Reshaping a minibinder for a Thermovenabulum thioesterase domain protein

The target was a thioesterase domain-containing protein from Thermovenabulum gondwanense. Its binding site consisted of a helix and a neighboring strand with a backbone edge available for pairing.

Target sequence: MILKGFTTPAMLNQYGVTSFGSLMTAMANAGLEAFRIVKRLETIPDTFTVYFSKPVQLKEDIIIKAEIMEIGRKAGKVEINVENQNGMIAKGVMSVKVLIR

The starting minibinder, 92 residues long: SEELEELENIFQAIDDIILDIIRKLEKKGKELEEIMVILHSNFGGNKVYVEIEFILKDGKASAFYILEKKDKKGKIKKKKYKLDDGEIELEN

Modelled complex:
């Protein structure tokens, strides 16, 4: 299963200031939007694990990339990477539950 | 969505906790390398269980919180349970 060319919205970021809480919120939003836009699935968060490589400079432009890793009938997983011009700032993995409409 | 707004409030509360603990670790001369946040949510429940691990050069510190979504203005109530190495006092 290597065909993971999942299309995610390229988020050209206009955040001038980013706290850990705001960053995690933006990452979670990007992950949920990836399922909604790419797979047309409504989902809710189940677990969220994030790694910050260092205390974050909070006034940098960033790009958030969400990539769906797994999707089943009732659950899914998305990887969320946050980068600035100097490299990786944060990496997260969110599992979701799929809502039945 | 209401669930995203609730997550935002929870993440802001976690941000406050993380920054406070980082300050305490620095006062104790600890060198922080990584932070791991594990969020467990029960849909339909009013409580969120939060585990935060701070990976230090010379060990680790852990904090375990229950965040309650109790008030009419969206205030998050925090409750600390334990810290594994015992060196960090977290807020009451």
């Amino acid at each position: 299963m290597i065909l993971k060319g999942f299309t995610t919205p390229a988020m050209l970021n206009q955040y001038g200031v980013t706290s850990f809480g705001s960053l995690m919120t933006a990452m979670a939003n990007a992950g949920l939007e990836a399922f909604r836009i790419v797979k047309r699935l409504e989902t809710i968060p189940d677990t969220f694990t994030v790694y910050f490589s260092k205390p974050v400079q909070l006034k940098e432009d960033i790009i958030i990339k969400a990539e769906i890793m797994e999707i089943g009938r009732k659950a899914g997983k998305v990887e969320i990477n946050v980068e600035n011009q100097n490299g990786m700032i944060a990496k997260g993995v969110m599992s979701v539950k799929v809502l039945i409409r | 969505s209401e669930e995203l707004e609730e997550l935002e409030n929870i993440f802001q509360a976690i941000d406050d906790i993380i920054l406070d603990i980082i300050r305490k670790l620095e006062k104790k001369g600890k060198e922080l390398e990584e932070i791991m946040v594990i969020l467990h949510s029960n849909f339909g429940g009013n409580k969120v269980y939060v585990e935060i691990e701070f990976i230090l050069k010379d060990g680790k510190a852990s904090a375990f919180y229950i965040l309650e979504k109790k008030d009419k203005k969206g205030k998050i109530k925090k409750k600390k349970y334990k810290l594994d190495d015992g060196e960090i006092e977290l807020e009451n």

The binder's first helix lay against the target's helix, with binder Phe11 resting on target Gly21, Met24, Thr25, Ala28 and Phe48. Its first strand made backbone hydrogen bonds to target Phe48, Val50 and Phe52. All structures and effects on binding here were a prediction model's estimates, not measurements. Each mutant was made from the best design so far, and its changes were kept only if predicted binding improved.

When the binder was given Glu8 to Thr and Phe11 to Val, it was predicted to bind worse. The mutant could not be placed on the target with confidence. Valine is much shorter than phenylalanine and plausibly could not span the target's helix and strand, though binder Glu8, which had touched target Thr25, was also gone.

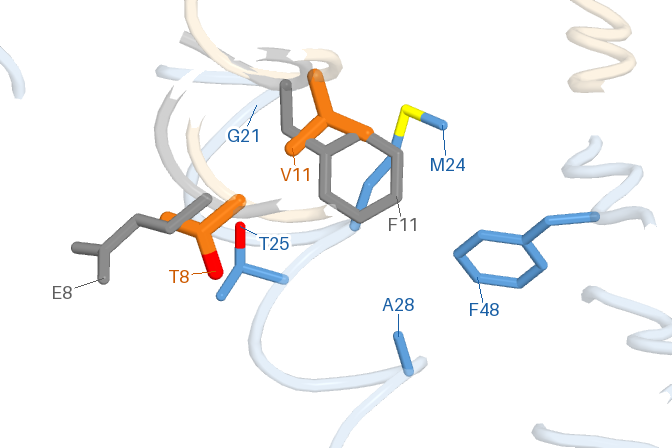
Binder Phe11 to Val and Glu8 to Thr near target Met24, Thr25 and Phe48, with old side chains gray, new ones orange and target residues blue. Here and below, any dashes link polar atoms that lie close in one sampled model; the text counts only contacts that most of the models share.

Leu7 to Tyr and Phe11 to Asn in the binder weakened predicted binding. Again no reliable complex emerged. Binder Leu7 had rested on target Pro45, so both changes put polar groups where hydrocarbon had met the target, probably a poor trade.

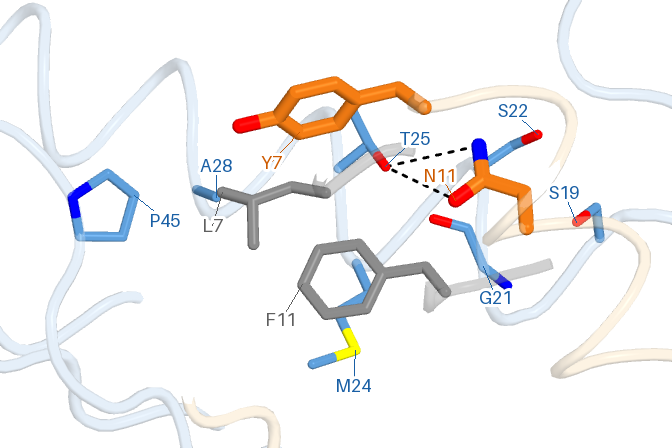
Binder Phe11 to Asn and Leu7 to Tyr near target Met24, Ala28 and Pro45.

Introducing Phe11 to Leu, Gln12 to Thr and Met36 to Ser brought a decline in predicted binding. The binder's position was uncertain here too. Its Gln12 had made no steady contact, so the likelier costs were the missing ring at position 11 and the loss of Met36, which had lain against target Thr49.

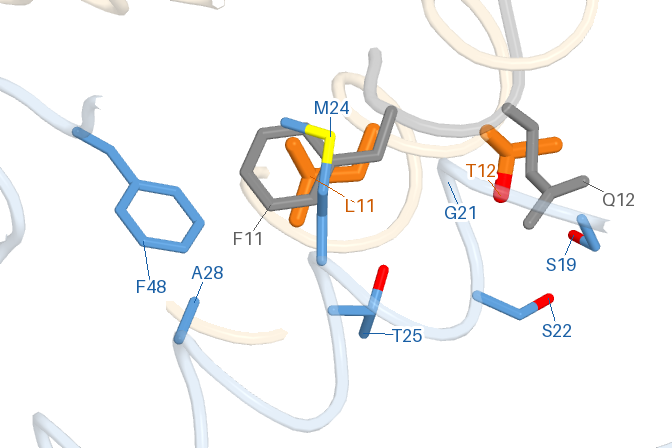
Binder Phe11 to Leu and Gln12 to Thr near target Gly21, Ser22 and Met24.

Given Leu4 to Met and Glu34 to Ser, the binder was expected to bind better. Its Leu4 had only grazed target Asn29 and Leu32, whereas the longer, flexible methionine settled against both. On the binder's strand, Ser34 lay against target Tyr51 and hydrogen-bonded to it, where glutamate had hardly made contact. Either change could have supplied the gain, and both were carried forward.

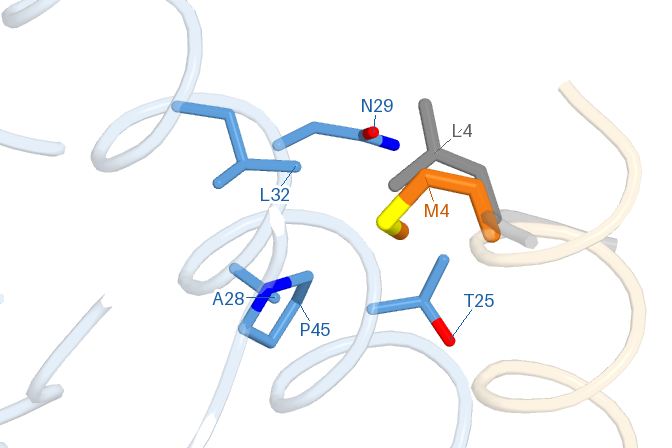
Binder Leu4 to Met near target Asn29 and Leu32.

Leu19 to Ser, Val37 to Met and Ser41 to Lys in the binder reduced modelled binding. Serine gave up the leucine's contacts with target Tyr15 and Phe20, while lysine simply kept the backbone bond to target Asp46. Binder Met37 newly reached target Met24 and Phe48, but binder Phe11 lost target Ala28 and Ser34 lost its hydrogen bond. The added bulk may have unsettled the surrounding fit.

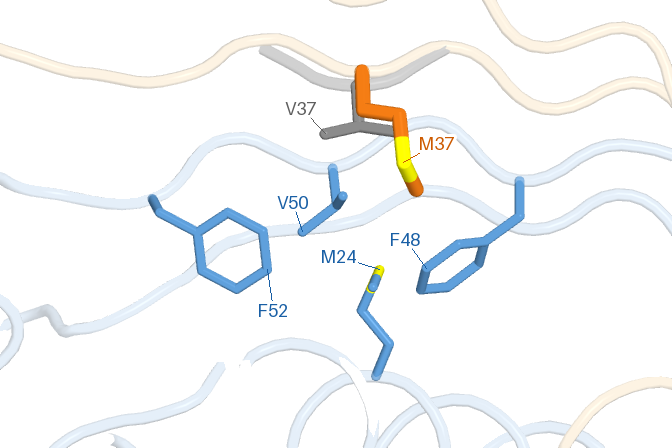
Binder Val37 to Met near target Met24, Phe48 and Val50.

With Phe11 to Trp, Glu26 to Met and Glu33 to Trp came a steep decline in predicted binding. There was no trustworthy pose to inspect. Both binder glutamates had been at the fringe of the interface, which cast suspicion on position 11, where tryptophan's double ring may have been too large.

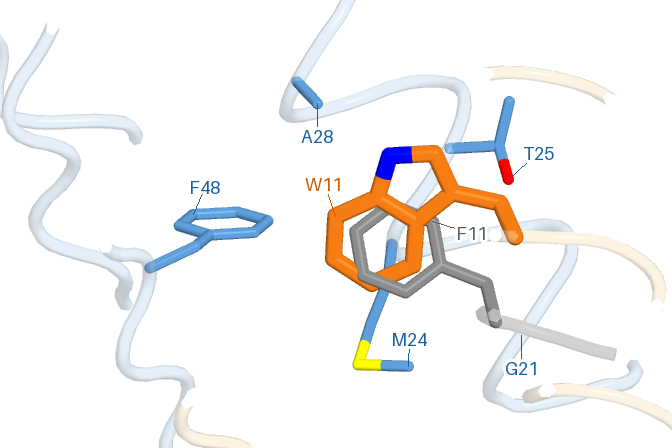
Binder Phe11 to Trp near target Gly21, Met24 and Phe48.

When the binder received Ile35 to Val and Val37 to Ile, it was computed to bind worse. Both positions kept their backbone bonds, but the shorter Val35 no longer packed against target Phe20 and Phe52, and binder Ser34 lost its bond to target Tyr51. Binder Ile37 traded packing on target Val50 for Met24 and Phe52, apparently too little compensation.

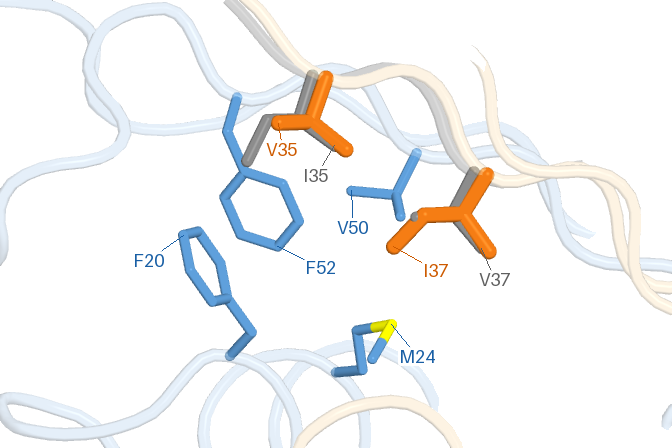
Binder Val37 to Ile and Ile35 to Val near target Phe20, Met24, Val50 and Phe52.

Glu8 to Tyr, Asp15 to Ile and Ile22 to Thr in the binder greatly weakened predicted binding. The model could not settle on a complex. Binder Asp15 had hydrogen-bonded to target Ser19 and to the backbone of Phe20 and Gly21. Backbone NH groups at the start of a helix welcome an oxygen partner, which isoleucine's side chain lacks. Replacing binder Ile22, which had touched target Phe20, may have added to the cost.

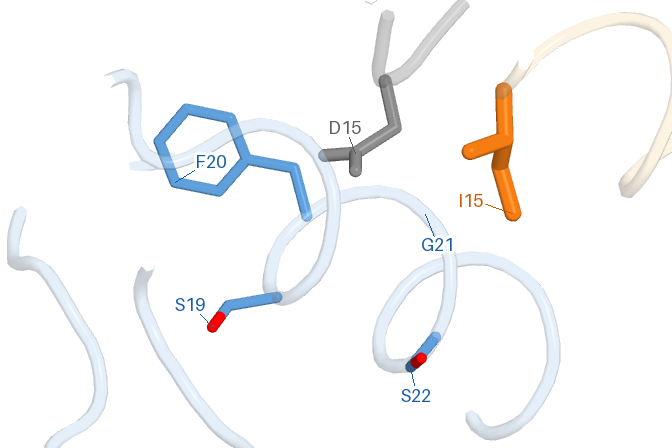
Binder Asp15 to Ile near target Ser19, Phe20 and Gly21.

Introducing Leu7 to Met and Val37 to Thr gave a drop in expected binding. Binder Met7 kept target Pro45 and added Ala28, while binder Thr37 kept its backbone bond to target Val50 but stopped packing against it. Threonine resembles valine in shape, so its hydroxyl may have been the trouble in these greasy surroundings.

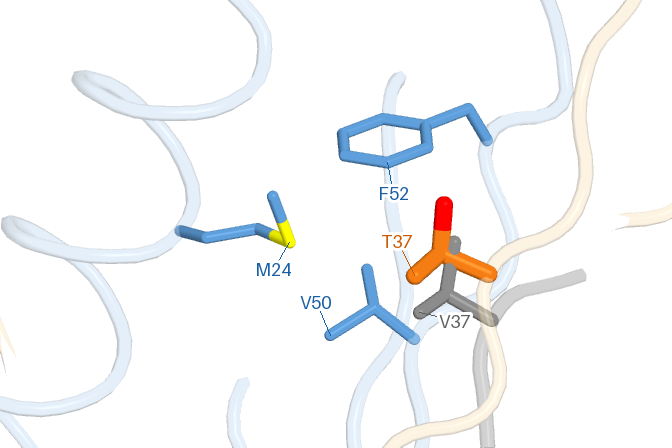
Binder Val37 to Thr near target Met24, Val50 and Phe52.

Given Ile18 to Met and Ser41 to Phe, the binder was predicted to bind far better. Its Met18 held on to target Phe20 and also reached Phe52. Binder Ser41 had offered only a backbone bond to target Asp46, and phenylalanine kept that bond while packing against target Pro45 and Asp46. Covering more surface at both ends of the target's strand seemingly outweighed binder Met4 slipping off target Leu32. This mutant became the best design so far.

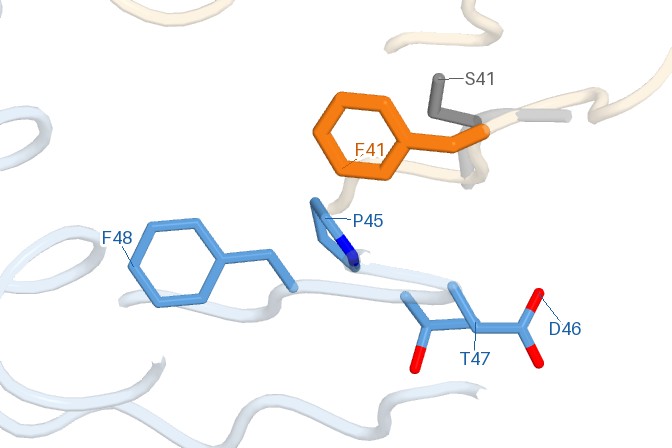
Binder Ser41 to Phe near target Pro45, Asp46, Thr47 and Phe48.

Phe11 to Tyr, Leu19 to Phe and Leu39 to Asp in the binder sharply weakened modelled binding. Binder Tyr11 missed target Ala28, and binder Phe19 found no steady partner. Binder Asp39 kept the backbone bond to target Phe48 but lost the leucine's packing there, and several nearby contacts shifted. Burying a charge or a hydroxyl near that aromatic ring was probably costly.

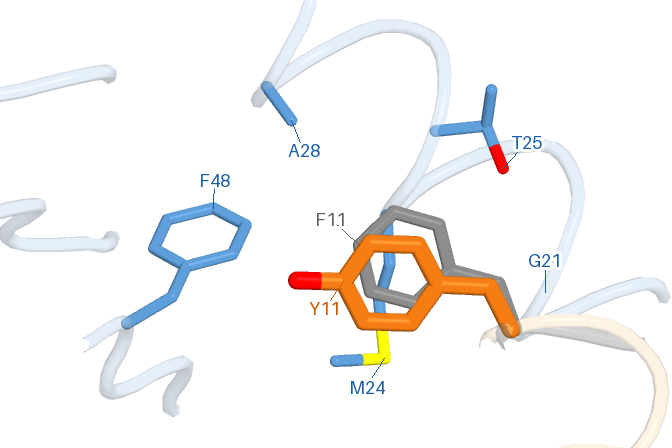
Binder Phe11 to Tyr near target Met24, Ala28 and Phe48.

Introducing Glu8 to Val and Glu33 to Asp produced no real shift in predicted binding. Valine only brushed target Thr25, on which the glutamate had rested, and binder position 33 remained marginal beside target Ser53. Neither glutamate appeared essential, and the changes were not kept.

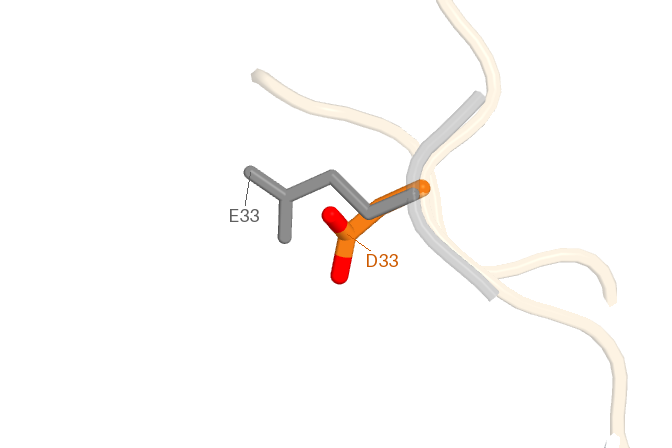
Binder Glu33 to Asp, with no target residue close enough to be drawn.

When the binder was given Leu7 to Phe and Glu8 to Gly, it was expected to bind far worse. The contacts did not explain this well: binder Phe7 added target Ala28 and Leu32 to Pro45, and the looser contact of position 8 with target Thr25 had been harmless with valine. Glycine may have destabilized the binder's helix, or the ring may have fitted awkwardly.

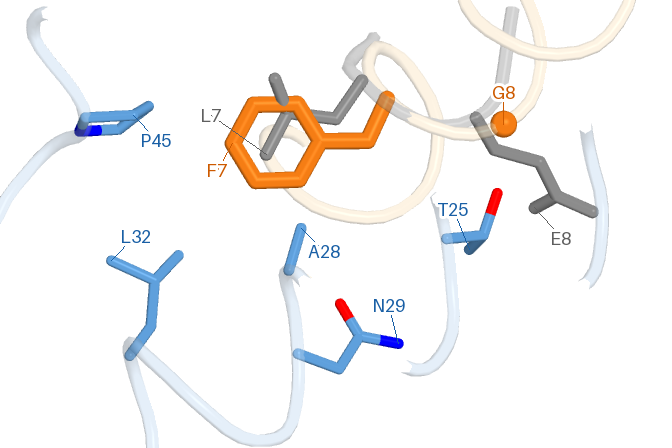
Binder Leu7 to Phe and Glu8 to Gly near target Thr25, Ala28, Leu32 and Pro45.

Ile35 to Arg and Phe41 to Asn in the binder severely weakened computed binding. Arginine still touched target Phe20 and Phe52, but brought a charge to that aromatic patch. Asparagine lost both the ring's packing and the backbone bond to target Asp46, and binder Asp15 lost its bond to target Gly21. Disturbing both ends of the paired strand at once could account for the size of the fall.

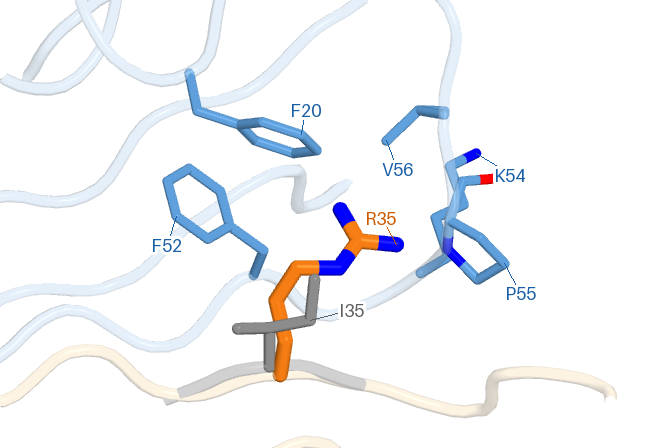
Binder Ile35 to Arg near target Phe20, Phe52 and Lys54.

With Phe11 to Leu, Ser34 to Tyr and Ile38 to Asn came a decline in predicted binding. Leucine retained target Met24 and Thr25 but lost Gly21, Ala28 and Phe48. Binder position 34 moved from target Tyr51 to Ser53. New hydrogen bonds, from binder Asn38 to target Thr49 and binder Gln12 to target Ser22, apparently could not make up for the lost ring.

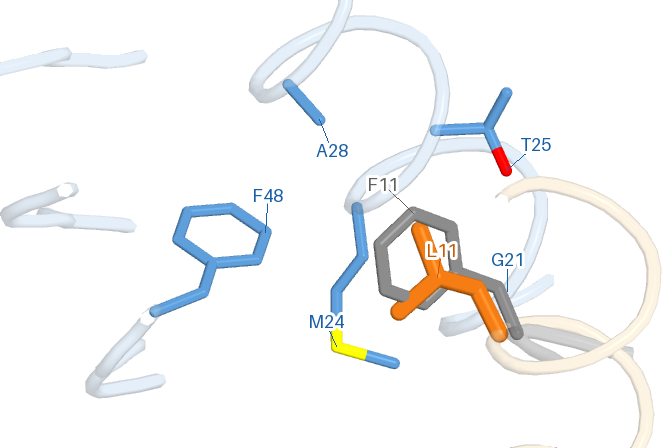
Binder Phe11 to Leu near target Gly21, Met24, Thr25, Ala28 and Phe48.

Given Phe11 to Ile and Ser34 to Leu, the binder was modelled as binding far worse. Leucine still touched target Tyr51, but isoleucine reached only target Gly21 and Met24, leaving Thr25, Ala28 and Phe48. That shrunken footprint was the likelier cause, despite some new packing elsewhere.

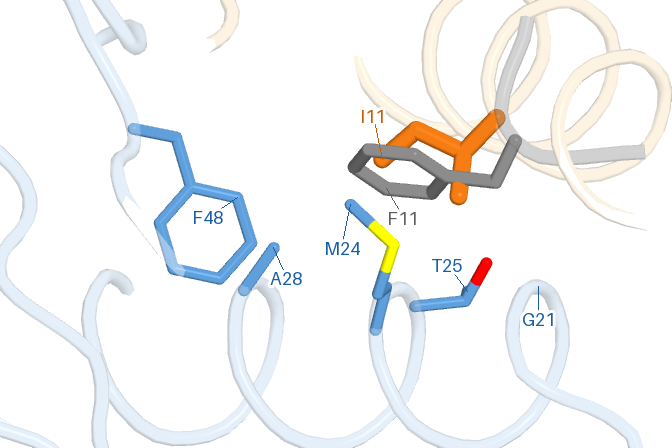
Binder Phe11 to Ile near target Gly21, Met24 and Phe48.

Glu3 to Leu, Met36 to Lys and Gly74 to Phe in the binder strengthened predicted binding. Leucine found nonpolar partners in target Ile44 and Pro45, where the glutamate by then had no steady contact. Lysine, a long hydrocarbon chain with a polar tip, preserved the packing on target Thr49 and also lay against target Tyr51, hydrogen-bonding to it. Binder Phe74 made no steady contact. Elsewhere, binder Phe41 spread onto target Thr47 and Phe48, while binder Ser34 and Phe43 shed some packing. The credit could not be divided, and all three changes were carried forward.

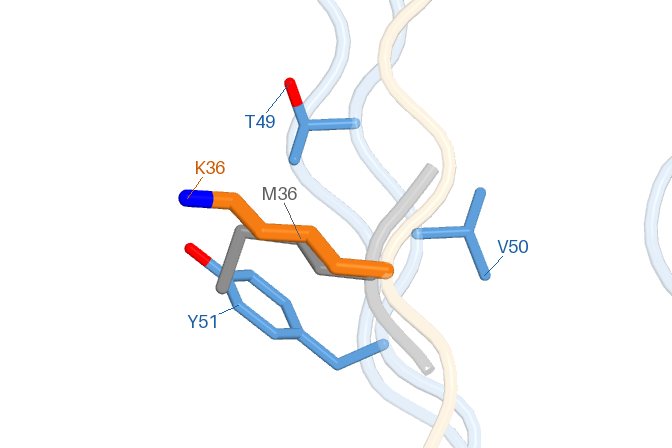
Binder Met36 to Lys near target Thr49, Val50 and Tyr51.

Introducing Asp15 to Ser and Ile17 to Val brought essentially no shift in expected binding. Serine kept a hydrogen bond to the backbone of target Gly21 and packed against target Phe20 instead of bonding to it, while binder position 17 stayed out of the interface. A small oxygen-bearing side chain seemed sufficient at position 15, but the best design so far remained unchanged.

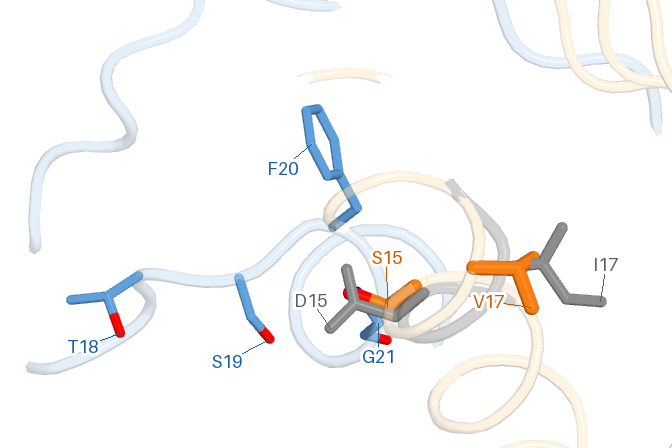
Binder Asp15 to Ser and Ile17 to Val, with target Ser19, Phe20 and Gly21.

When the binder received Leu7 to Trp, Glu8 to Arg and Phe43 to Leu, it was predicted to bind far worse. Tryptophan added target Ala28, Leu32 and Met94, but binder Leu3 left target Ile44 and Pro45 for Leu32, and binder Ile14 lost target Met24. Arginine scarcely reached target Thr25, and binder position 43 exchanged target Pro45 for Lys97. The large ring may have won its contacts by displacing its neighbors.

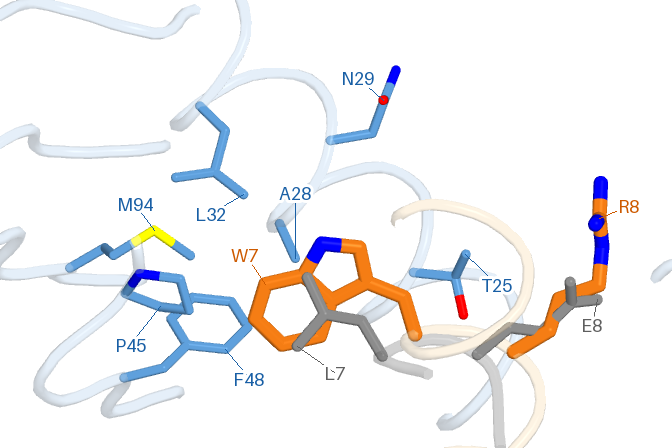
Binder Leu7 to Trp and Glu8 to Arg near target Thr25, Leu32, Pro45 and Met94.

The best design overall combined Glu3 to Leu, Leu4 to Met, Ile18 to Met, Glu34 to Ser, Met36 to Lys, Ser41 to Phe and Gly74 to Phe. It was predicted to bind far better than the starting design, with a confidently modelled interface.

Its sequence: SELMEELENIFQAIDDIMLDIIRKLEKKGKELESIKVILHFNFGGNKVYVEIEFILKDGKASAFYILEKKDKKFKIKKKKYKLDDGEIELEN

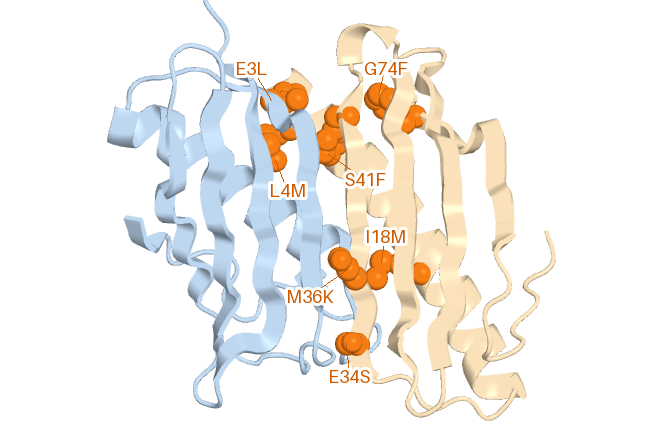
The whole final complex, with the target pale blue, the binder pale orange and side chains that differ from the start as orange spheres.

Because changes always came in groups, the lessons for single positions were inferences. The predictions favored a binder strand paired with the target's backbone through binder positions 35, 37, 39 and 41, carrying nonpolar Ile, Val, Leu and Phe respectively. On the binder's helix they favored Phe11, bridging to target Met24 and Phe48, and a small hydrogen-bond acceptor at position 15, Asp or Ser, facing the start of the target's helix. Gains came with side chains that extended this core: binder Met18 on target Phe20 and Phe52, binder Phe41 and Leu3 around target Pro45, binder Met4 on target Asn29, and a hydrogen-bond partner for target Tyr51 at binder position 34 or 36.

The predictions disfavored every mutant that replaced binder Phe11, Leu7 or Val37, even when the new side chain touched more of the target. They also argued against a charge at binder position 35 or 39, a shorter side chain at 35, and glycine at position 8 of the helix. In the models, this target preferred a closely fitted nonpolar core with its backbone bonds intact and new contacts added around the edges.